A glutamate projects from a helix of the target, an N-acetyltransferase domain-containing protein from Priestia koreensis, offering both a charged tip for hydrogen bonds and a short hydrocarbon stem for packing. Our antibody Fv covers this helix, the acidic loop after it and the target's N-terminus.

Target: MQSIHSSLDYFITTDQELFDQSFICDYLHNTSYWAKGRPYDVIQKSIHNSLSFGLFKGSPSNKKQVGFARLVTDQATFAYLADVFVVEVERGQGLGKWMVETVLTHPEISDIKRVMLVTNDAHDLYAQFGFTSLATPEKVMELKRQRP

Starting Fv: VH: DVQLQESGPSLVKPSQTLSLTCSVTGDSVTSRFWSWIRKFPGNRLEYMGYVSFFGFAVYNPSLKSRISITRDTSKNQYYLDLNSVTTEDTATYYCANERGYYWGQGTLVTVSA VL: DIVLTQSPATLSVTPGNSVSLSCRASQSVKRFLHWYQQKSHESPRLLIKYISTLHSGIPSRFSGSGSGTDFTLSINSVETEDFGMYFCQQGKDYLPTFGGGTKLEIK

Folding the sequences together gives this model.
Amino acid sequence: MQSIHSSLDYFITTDQELFDQSFICDYLHNTSYWAKGRPYDVIQKSIHNSLSFGLFKGSPSNKKQVGFARLVTDQATFAYLADVFVVEVERGQGLGKWMVETVLTHPEISDIKRVMLVTNDAHDLYAQFGFTSLATPEKVMELKRQRP
Amino acid sequence: DVQLQESGPSLVKPSQTLSLTCSVTGDSVTSRFWSWIRKFPGNRLEYMGYVSFFGFAVYNPSLKSRISITRDTSKNQYYLDLNSVTTEDTATYYCANERGYYWGQGTLVTVSA
Amino acid sequence: DIVLTQSPATLSVTPGNSVSLSCRASQSVKRFLHWYQQKSHESPRLLIKYISTLHSGIPSRFSGSGSGTDFTLSINSVETEDFGMYFCQQGKDYLPTFGGGTKLEIK
Repeated sequence: MQSIHSSLDYFITTDQELFDQSFICDYLHNTSYWAKGRPYDVIQKSIHNSLSFGLFKGSPSNKKQVGFARLVTDQATFAYLADVFVVEVERGQGLGKWMVETVLTHPEISDIKRVMLVTNDAHDLYAQFGFTSLATPEKVMELKRQRP
Repeated sequence: DVQLQESGPSLVKPSQTLSLTCSVTGDSVTSRFWSWIRKFPGNRLEYMGYVSFFGFAVYNPSLKSRISITRDTSKNQYYLDLNSVTTEDTATYYCANERGYYWGQGTLVTVSA
Repeated sequence: DIVLTQSPATLSVTPGNSVSLSCRASQSVKRFLHWYQQKSHESPRLLIKYISTLHSGIPSRFSGSGSGTDFTLSINSVETEDFGMYFCQQGKDYLPTFGGGTKLEIK
């Protein structure tokens, strides 16, 4: 499934055959603050098992991947938005906002009652989409594993 | 209650730009996706495109370089511009919300010399 | 590129009889198949969403069925106000598309 930007030379797709896997792995492993050091095989498994979105400059026949997002989801009751990025040189054009809107309006996602995310620094972006802090954070529990 | 009303010219000459306005009442133009749909004389419907919450647009590929859908949040309106029209663009034009729950009454636009 | 093919193009029926209208998709649209009605001099109205869910205010004589690529709108005991155009629409892509329509007319 594909969405083409209305005025800029960019597109978004969920077709993982078009993804630049090494680009995504390199960014998450080396550049991201949240996934730094994540093994490449773990990254690839997470892409495959998620509803994943690639952001590309150009056309499907002449493309350069410049961003990524994924949803951990059953496409029915819940989704978790993870690994959202646009490469730094492509920022400032509204591409991040466009990608998040495209993700949240995916036909399988748009009627899901609960979409969650974690962010250190993008609260203002996500608030524009209606994300808020948890109303009852004490009801959310996690199991953190520190070691393999 | 949400209401939609189309306005604009009923006659446009070939090669000109068809420009229509949809006025939205009972809801904000920023709270939904808003669409343009047209019905040709042979009763065929065509989904032309929509504008999103943040003003991004999605267009029918058959119209791609000719169509623009925009909005003015201060007037609570959204717009259709269709460039380089021909007689094949003669149709009744509807504004609607993205889920098809609310429709304008439609406006007939004839393209002729 | 999802093409919706509706058949027949025209269906003539005597009021009181039941009819079925066909919509076939060129590829799976999963559950994202909707039905619209358009009477003469009126705007389209949503009848059925997600294959089989009646929209609010639509009479129970309308029903939808099918899956994947093959869908049916059924009207049990057609009434005189039911004559007009019927369109299927897919919502599987970011851009919805309509089928070519079926005209339901009095026999």

The structures and every effect on binding are computational predictions, not measurements. Numbering runs sequentially along each chain, and residues without a VH or VL label belong to the target. The glutamate is Glu101.

The first mutant is VL Y94H. This CDR-L3 tyrosine rests against Met1, Gln2, Ser3, Thr102 and His106, and hydrogen-bonds to the Thr102 backbone. The predicted reading is a large loss in affinity. No reliable binding geometry emerges, perhaps because histidine is too short to fill the space and reach that backbone. The starting design remains the baseline.

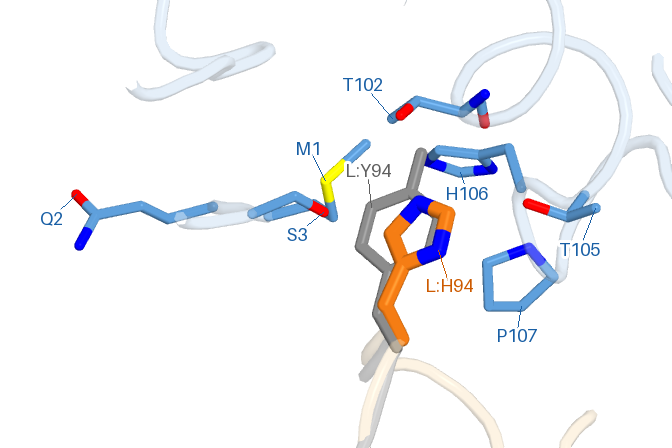
VL Y94H near Met1, Thr102 and His106, with the old side chain gray, the new one orange and target residues blue. Only one of the repeated predictions is pictured each time, with dashes for its possible hydrogen bonds; only those that persist from model to model count as bonds in the text.

VH F33N/Y59R/R99L replaces a ring lying on Glu101 and Thr105, another against Ser6, and a salt bridge to Asp111. If tested, it should come out far behind the baseline. The modelled complex is uncertain. Losing aromatic packing and a charge pair could explain this, but the edits cannot be separated.

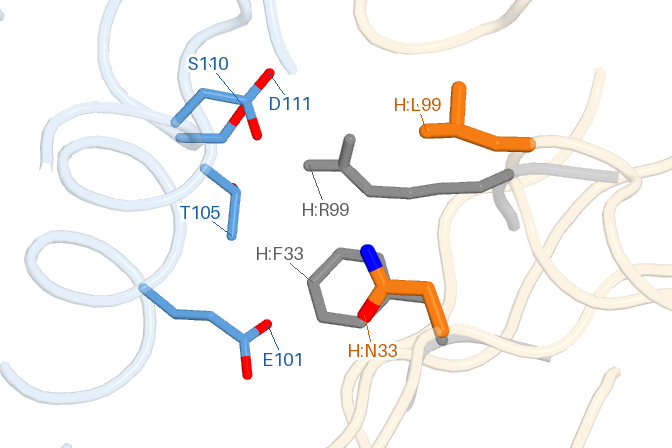
VH F33N/R99L laid onto the baseline pose, near Glu101, Thr105 and Asp111.

Next, VH F53W/F56L accompanies VL Y50K/Y94H. VH Phe53 grazes Glu101, VH Phe56 lies against Lys97 and Trp98, VL Tyr50 hydrogen-bonds to Asp111, and VL Tyr94 holds the Thr102 backbone. For this combination, predicted binding gets much worse. No new contacts can be trusted. Since VL Y94H is damaging alone, we learn little about its companions.

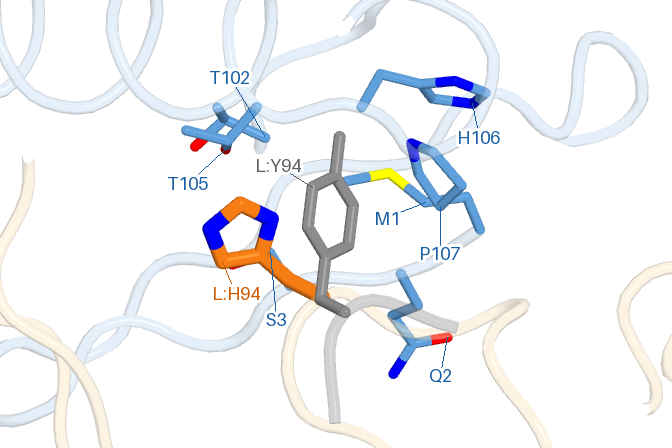
VL Y94H among Met1, Ser3, Thr102 and His106.

VH F56L with VL F32H/G91Y alters the ring on Lys97 and Trp98, the CDR-L1 ring on Pro107 and Glu108, and a glycine just reaching Pro107. This mutant is predicted to bind far more weakly. Its placement is unresolved; reduced packing or crowding where the glycine stood could be responsible.

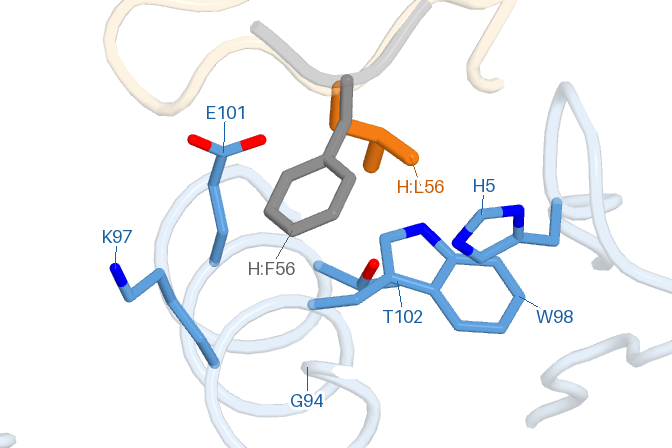
VH F56L laid onto the baseline pose, near Lys97 and Trp98.

The single edit VH V58N changes a CDR-H2 valine that brushes Ser3. The computed verdict is a probable gain in affinity. Asparagine touches Ser3 just as lightly, so the contacts do not explain the gain, although a polar group may suit the edge of an interface. This mutant becomes the baseline.

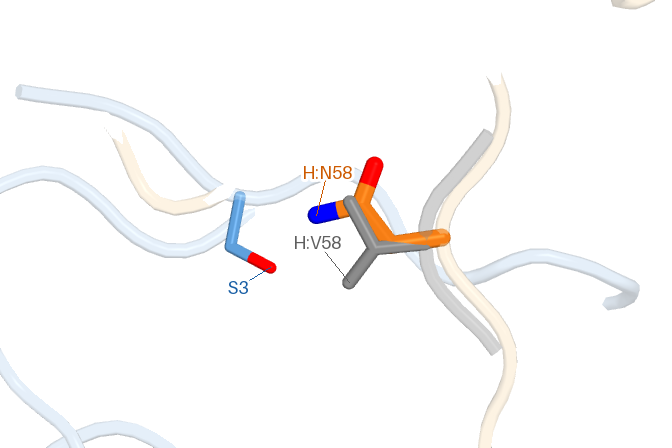
VH V58N beside Ser3.

Consider VH F54W/Y59V with VL R31N. VH Phe54 nestles against Lys97, Gln128 and Phe129 while its backbone hydrogen-bonds to Glu101; VH Tyr59 meets Ser6, and VL Arg31 pairs with Glu108. In a test, this mutant would be expected to trail the baseline badly. It finds no dependable pose. Tryptophan may be too bulky, while the other edits remove a ring and a salt bridge.

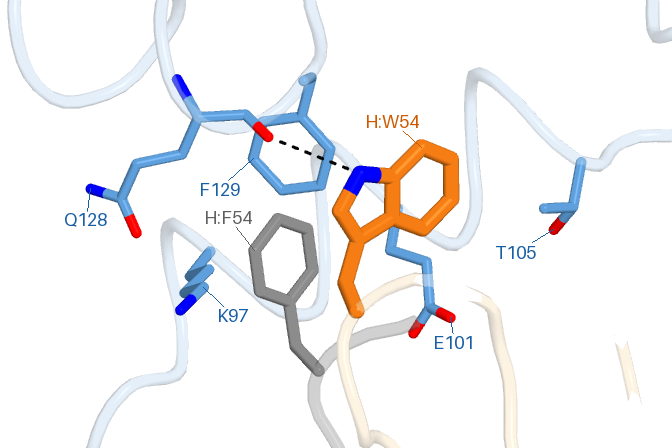
VH F54W near Lys97, Glu101, Gln128 and Phe129.

VH F54M/R99K with VL D93E changes the same phenylalanine, the arginine paired with Asp111, and an aspartate skimming Met1 and Pro107. Here, predicted binding gets better. VH Met54 keeps the ring's contacts and adds packing against Glu101, whereas VH Lys99 only grazes Asp111 and VL Glu93 stays peripheral. Flexible methionine may fit the helix more closely, though its contribution is not isolated. All three edits enter the baseline.

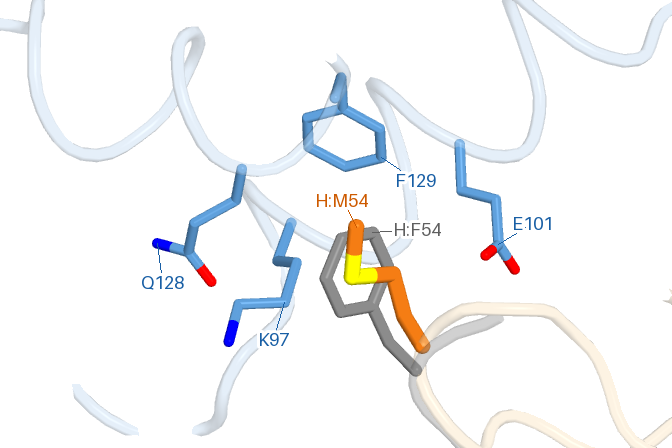
VH F54M near Lys97, Glu101, Gln128 and Phe129.

VH M54Y with VL F32N/Y94H replaces that methionine on Glu101, the ring over Pro107 and Glu108, and the tyrosine at Thr102. The mutant is expected to bind much worse. With no credible geometry to inspect, we can say only that VL Y94H may suffice to explain it.

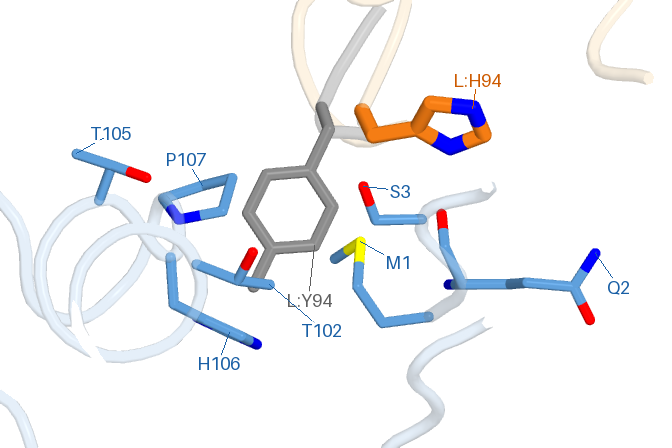
VL Y94H laid onto the baseline pose, near Met1, Thr102 and His106.

VH M54H/A57F with VL K92Y/E93I changes the methionine and three lightly engaged residues: VH Ala57 near Ser6, and VL Lys92 and VL Glu93 near Met1 and Pro107. The prediction reads as a steep fall in affinity. The interface is undefined. Histidine may pack less well than methionine, or the bulkier rim may obstruct the approach.

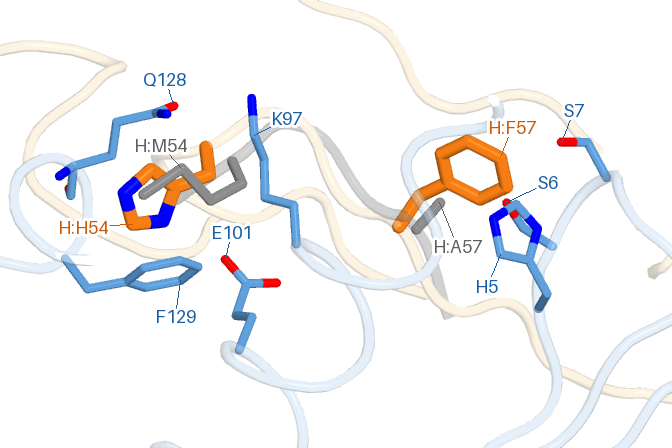
VH M54H/A57F laid onto the baseline pose, near Ser6, Lys97, Glu101 and Phe129.

VH S52T with VL F32W/Y94W enlarges a serine hydrogen-bonded to Glu101 and the rings at Pro107 and Thr102. If tested, it should finish behind the baseline. VH Thr52 keeps the hydrogen bond and adds packing, VL Trp32 gains a hydrogen bond to the Pro107 backbone, and VL Trp94 retains the Thr102 bond while reaching Gln2 and the target's Phe53. However, VL Arg31 loses its salt bridge to Glu108. Larger side chains may gain local contacts at a neighbor's expense.

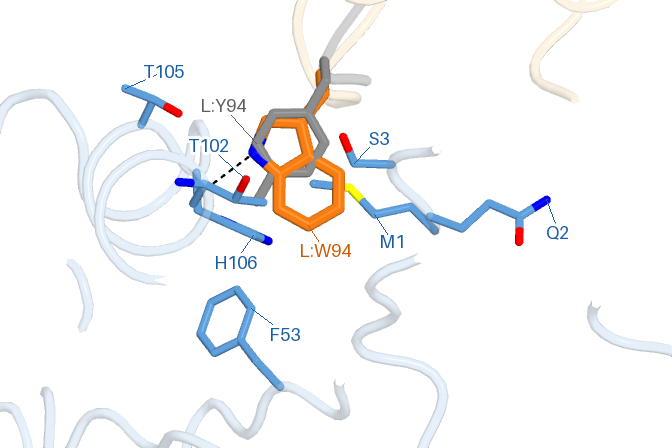
VL Y94W among the target's Met1, Phe53, Thr102 and His106.

VH F53V with VL Y50V/E93Y edits residues that only skim the target in the current baseline, at Glu101, at Asp111, and at Met1 and Pro107, respectively. When it comes to modelled binding, this set makes it far worse. No convincing complex forms, and the sparse original contacts do not explain why.

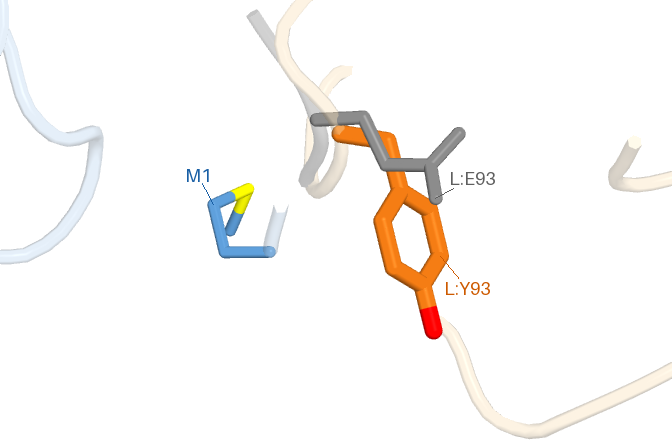
VL E93Y laid onto the baseline pose, beside Met1.

VH S52T/F53L/F56P with VL F32W changes two neighbors of Glu101, the ring against Lys97 and Trp98, and the ring on Pro107 and Glu108. This mutant is predicted to bind much less well. Its contacts cannot be assigned. Proline is a plausible cause, since it removes an aromatic face and constrains the CDR-H2 backbone, but it is not tested alone.

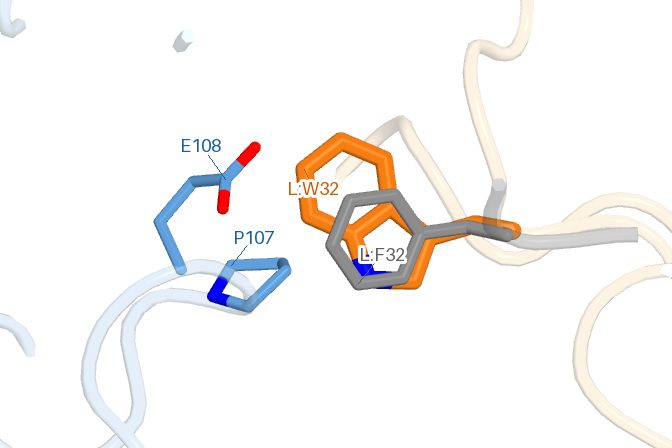
VL F32W laid onto the baseline pose, beside Pro107 and Glu108.

VH F56S with VL K30R/Y94V replaces the ring at Trp98, a lysine paired with Glu108, and the tyrosine at Thr102. Put to a test, it should fall well short of the baseline. The pose is unreliable. Arginine preserves the charge, so suspicion falls mainly on exchanging two packed rings for small side chains.

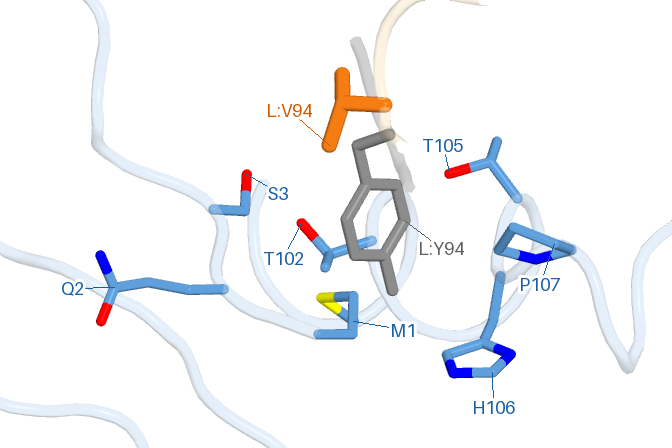
VL Y94V near Met1, Ser3, Thr102 and His106.

VH A57T with VL K92Y/Y94F changes the alanine near Ser6 and the lysine near Met1 and Pro107, and removes the hydroxyl from the tyrosine at Thr102. The computed call is a large loss in affinity. VH Thr57 hydrogen-bonds to Ser6, VL Tyr92 leans on Met1, and VL Phe94 remains well packed. Yet the Thr102 hydrogen bond disappears, as does the salt bridge from VL Lys30 to Glu108. Added packing apparently cannot replace these polar contacts.

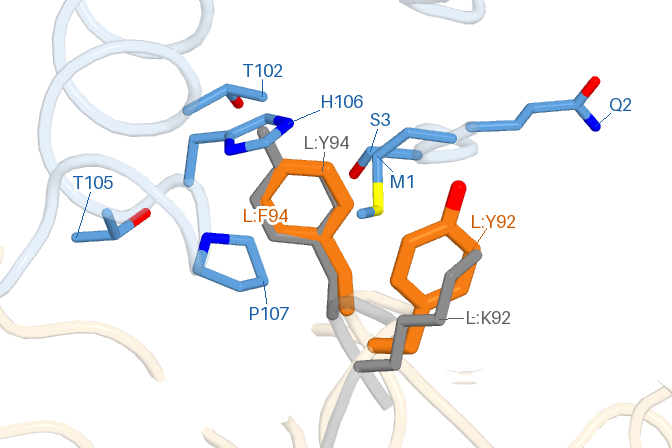
VL K92Y/Y94F near Met1, Thr102, His106 and Pro107.

VH F33H/F53M/E98W with VL K92R changes the ring on Glu101 and Thr105, the ring grazing Glu101, a CDR-H3 glutamate with no steady contact, and the lysine near Met1 and Pro107. With these edits, predicted binding improves. VH His33 still lies on Glu101 and now hydrogen-bonds to Thr105, while the VH Met53 backbone bonds to Glu101. VH Trp98 and the unchanged VL Tyr94 both gain packing against Thr105, and VL Arg92 remains marginal. Enclosing Thr105 may help, as may removing a negative charge from a binder facing acidic residues. All four edits are kept, with no way to divide the credit.

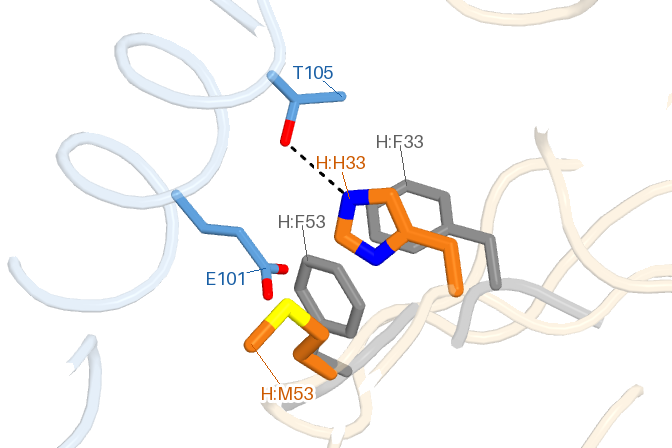
VH F33H/F53M beside Glu101 and Thr105.

This mutant is the best overall and is predicted to bind far better than the start. It carries VH F33H/F53M/F54M/V58N/E98W/R99K and VL K92R/D93E.

Final Fv: VH: DVQLQESGPSLVKPSQTLSLTCSVTGDSVTSRHWSWIRKFPGNRLEYMGYVSMMGFANYNPSLKSRISITRDTSKNQYYLDLNSVTTEDTATYYCANWKGYYWGQGTLVTVSA VL: DIVLTQSPATLSVTPGNSVSLSCRASQSVKRFLHWYQQKSHESPRLLIKYISTLHSGIPSRFSGSGSGTDFTLSINSVETEDFGMYFCQQGREYLPTFGGGTKLEIK

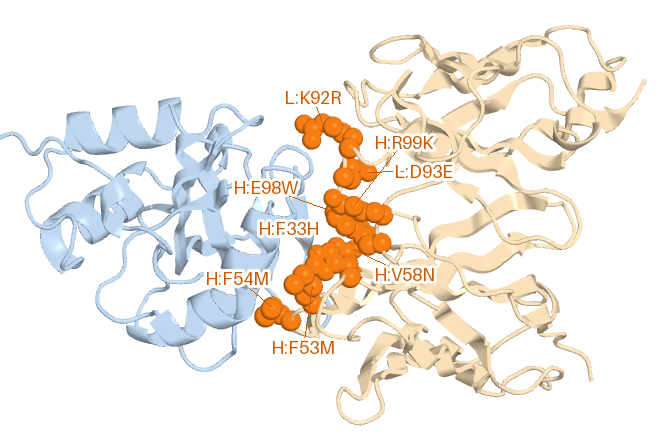
The final complex, with the target pale blue, the binder pale orange and side chains that differ from the start as orange spheres.

The predictions most clearly favor tyrosine at VL 94, where a long aromatic side chain can pack between the target's N-terminus and helix and donate a hydrogen bond to the Thr102 backbone. Around Glu101 they favor the small hydroxyl side chain of VH Ser52, hydrogen bonds from the CDR-H2 backbone, and flexible VH Met54. Thr105 suits a polar ring at VH 33 and a broad one at VH 98. The best design also keeps phenylalanines at VH 56 and VL 32, against Trp98 and Pro107, and VH Tyr59 against Ser6, with asparagine preferred to valine at VH 58.

At the acidic loop, the favored partners are positive or hydrogen-bonding: VL Arg31 for Glu108, and VH Lys99 and VL Tyr50 for Asp111, which both engage fully in the final model. Although most of the evidence comes from combined edits, the predictions argue against replacing VL Tyr94, shrinking the retained rings, or adding bulk at the cost of the salt bridges to Glu108.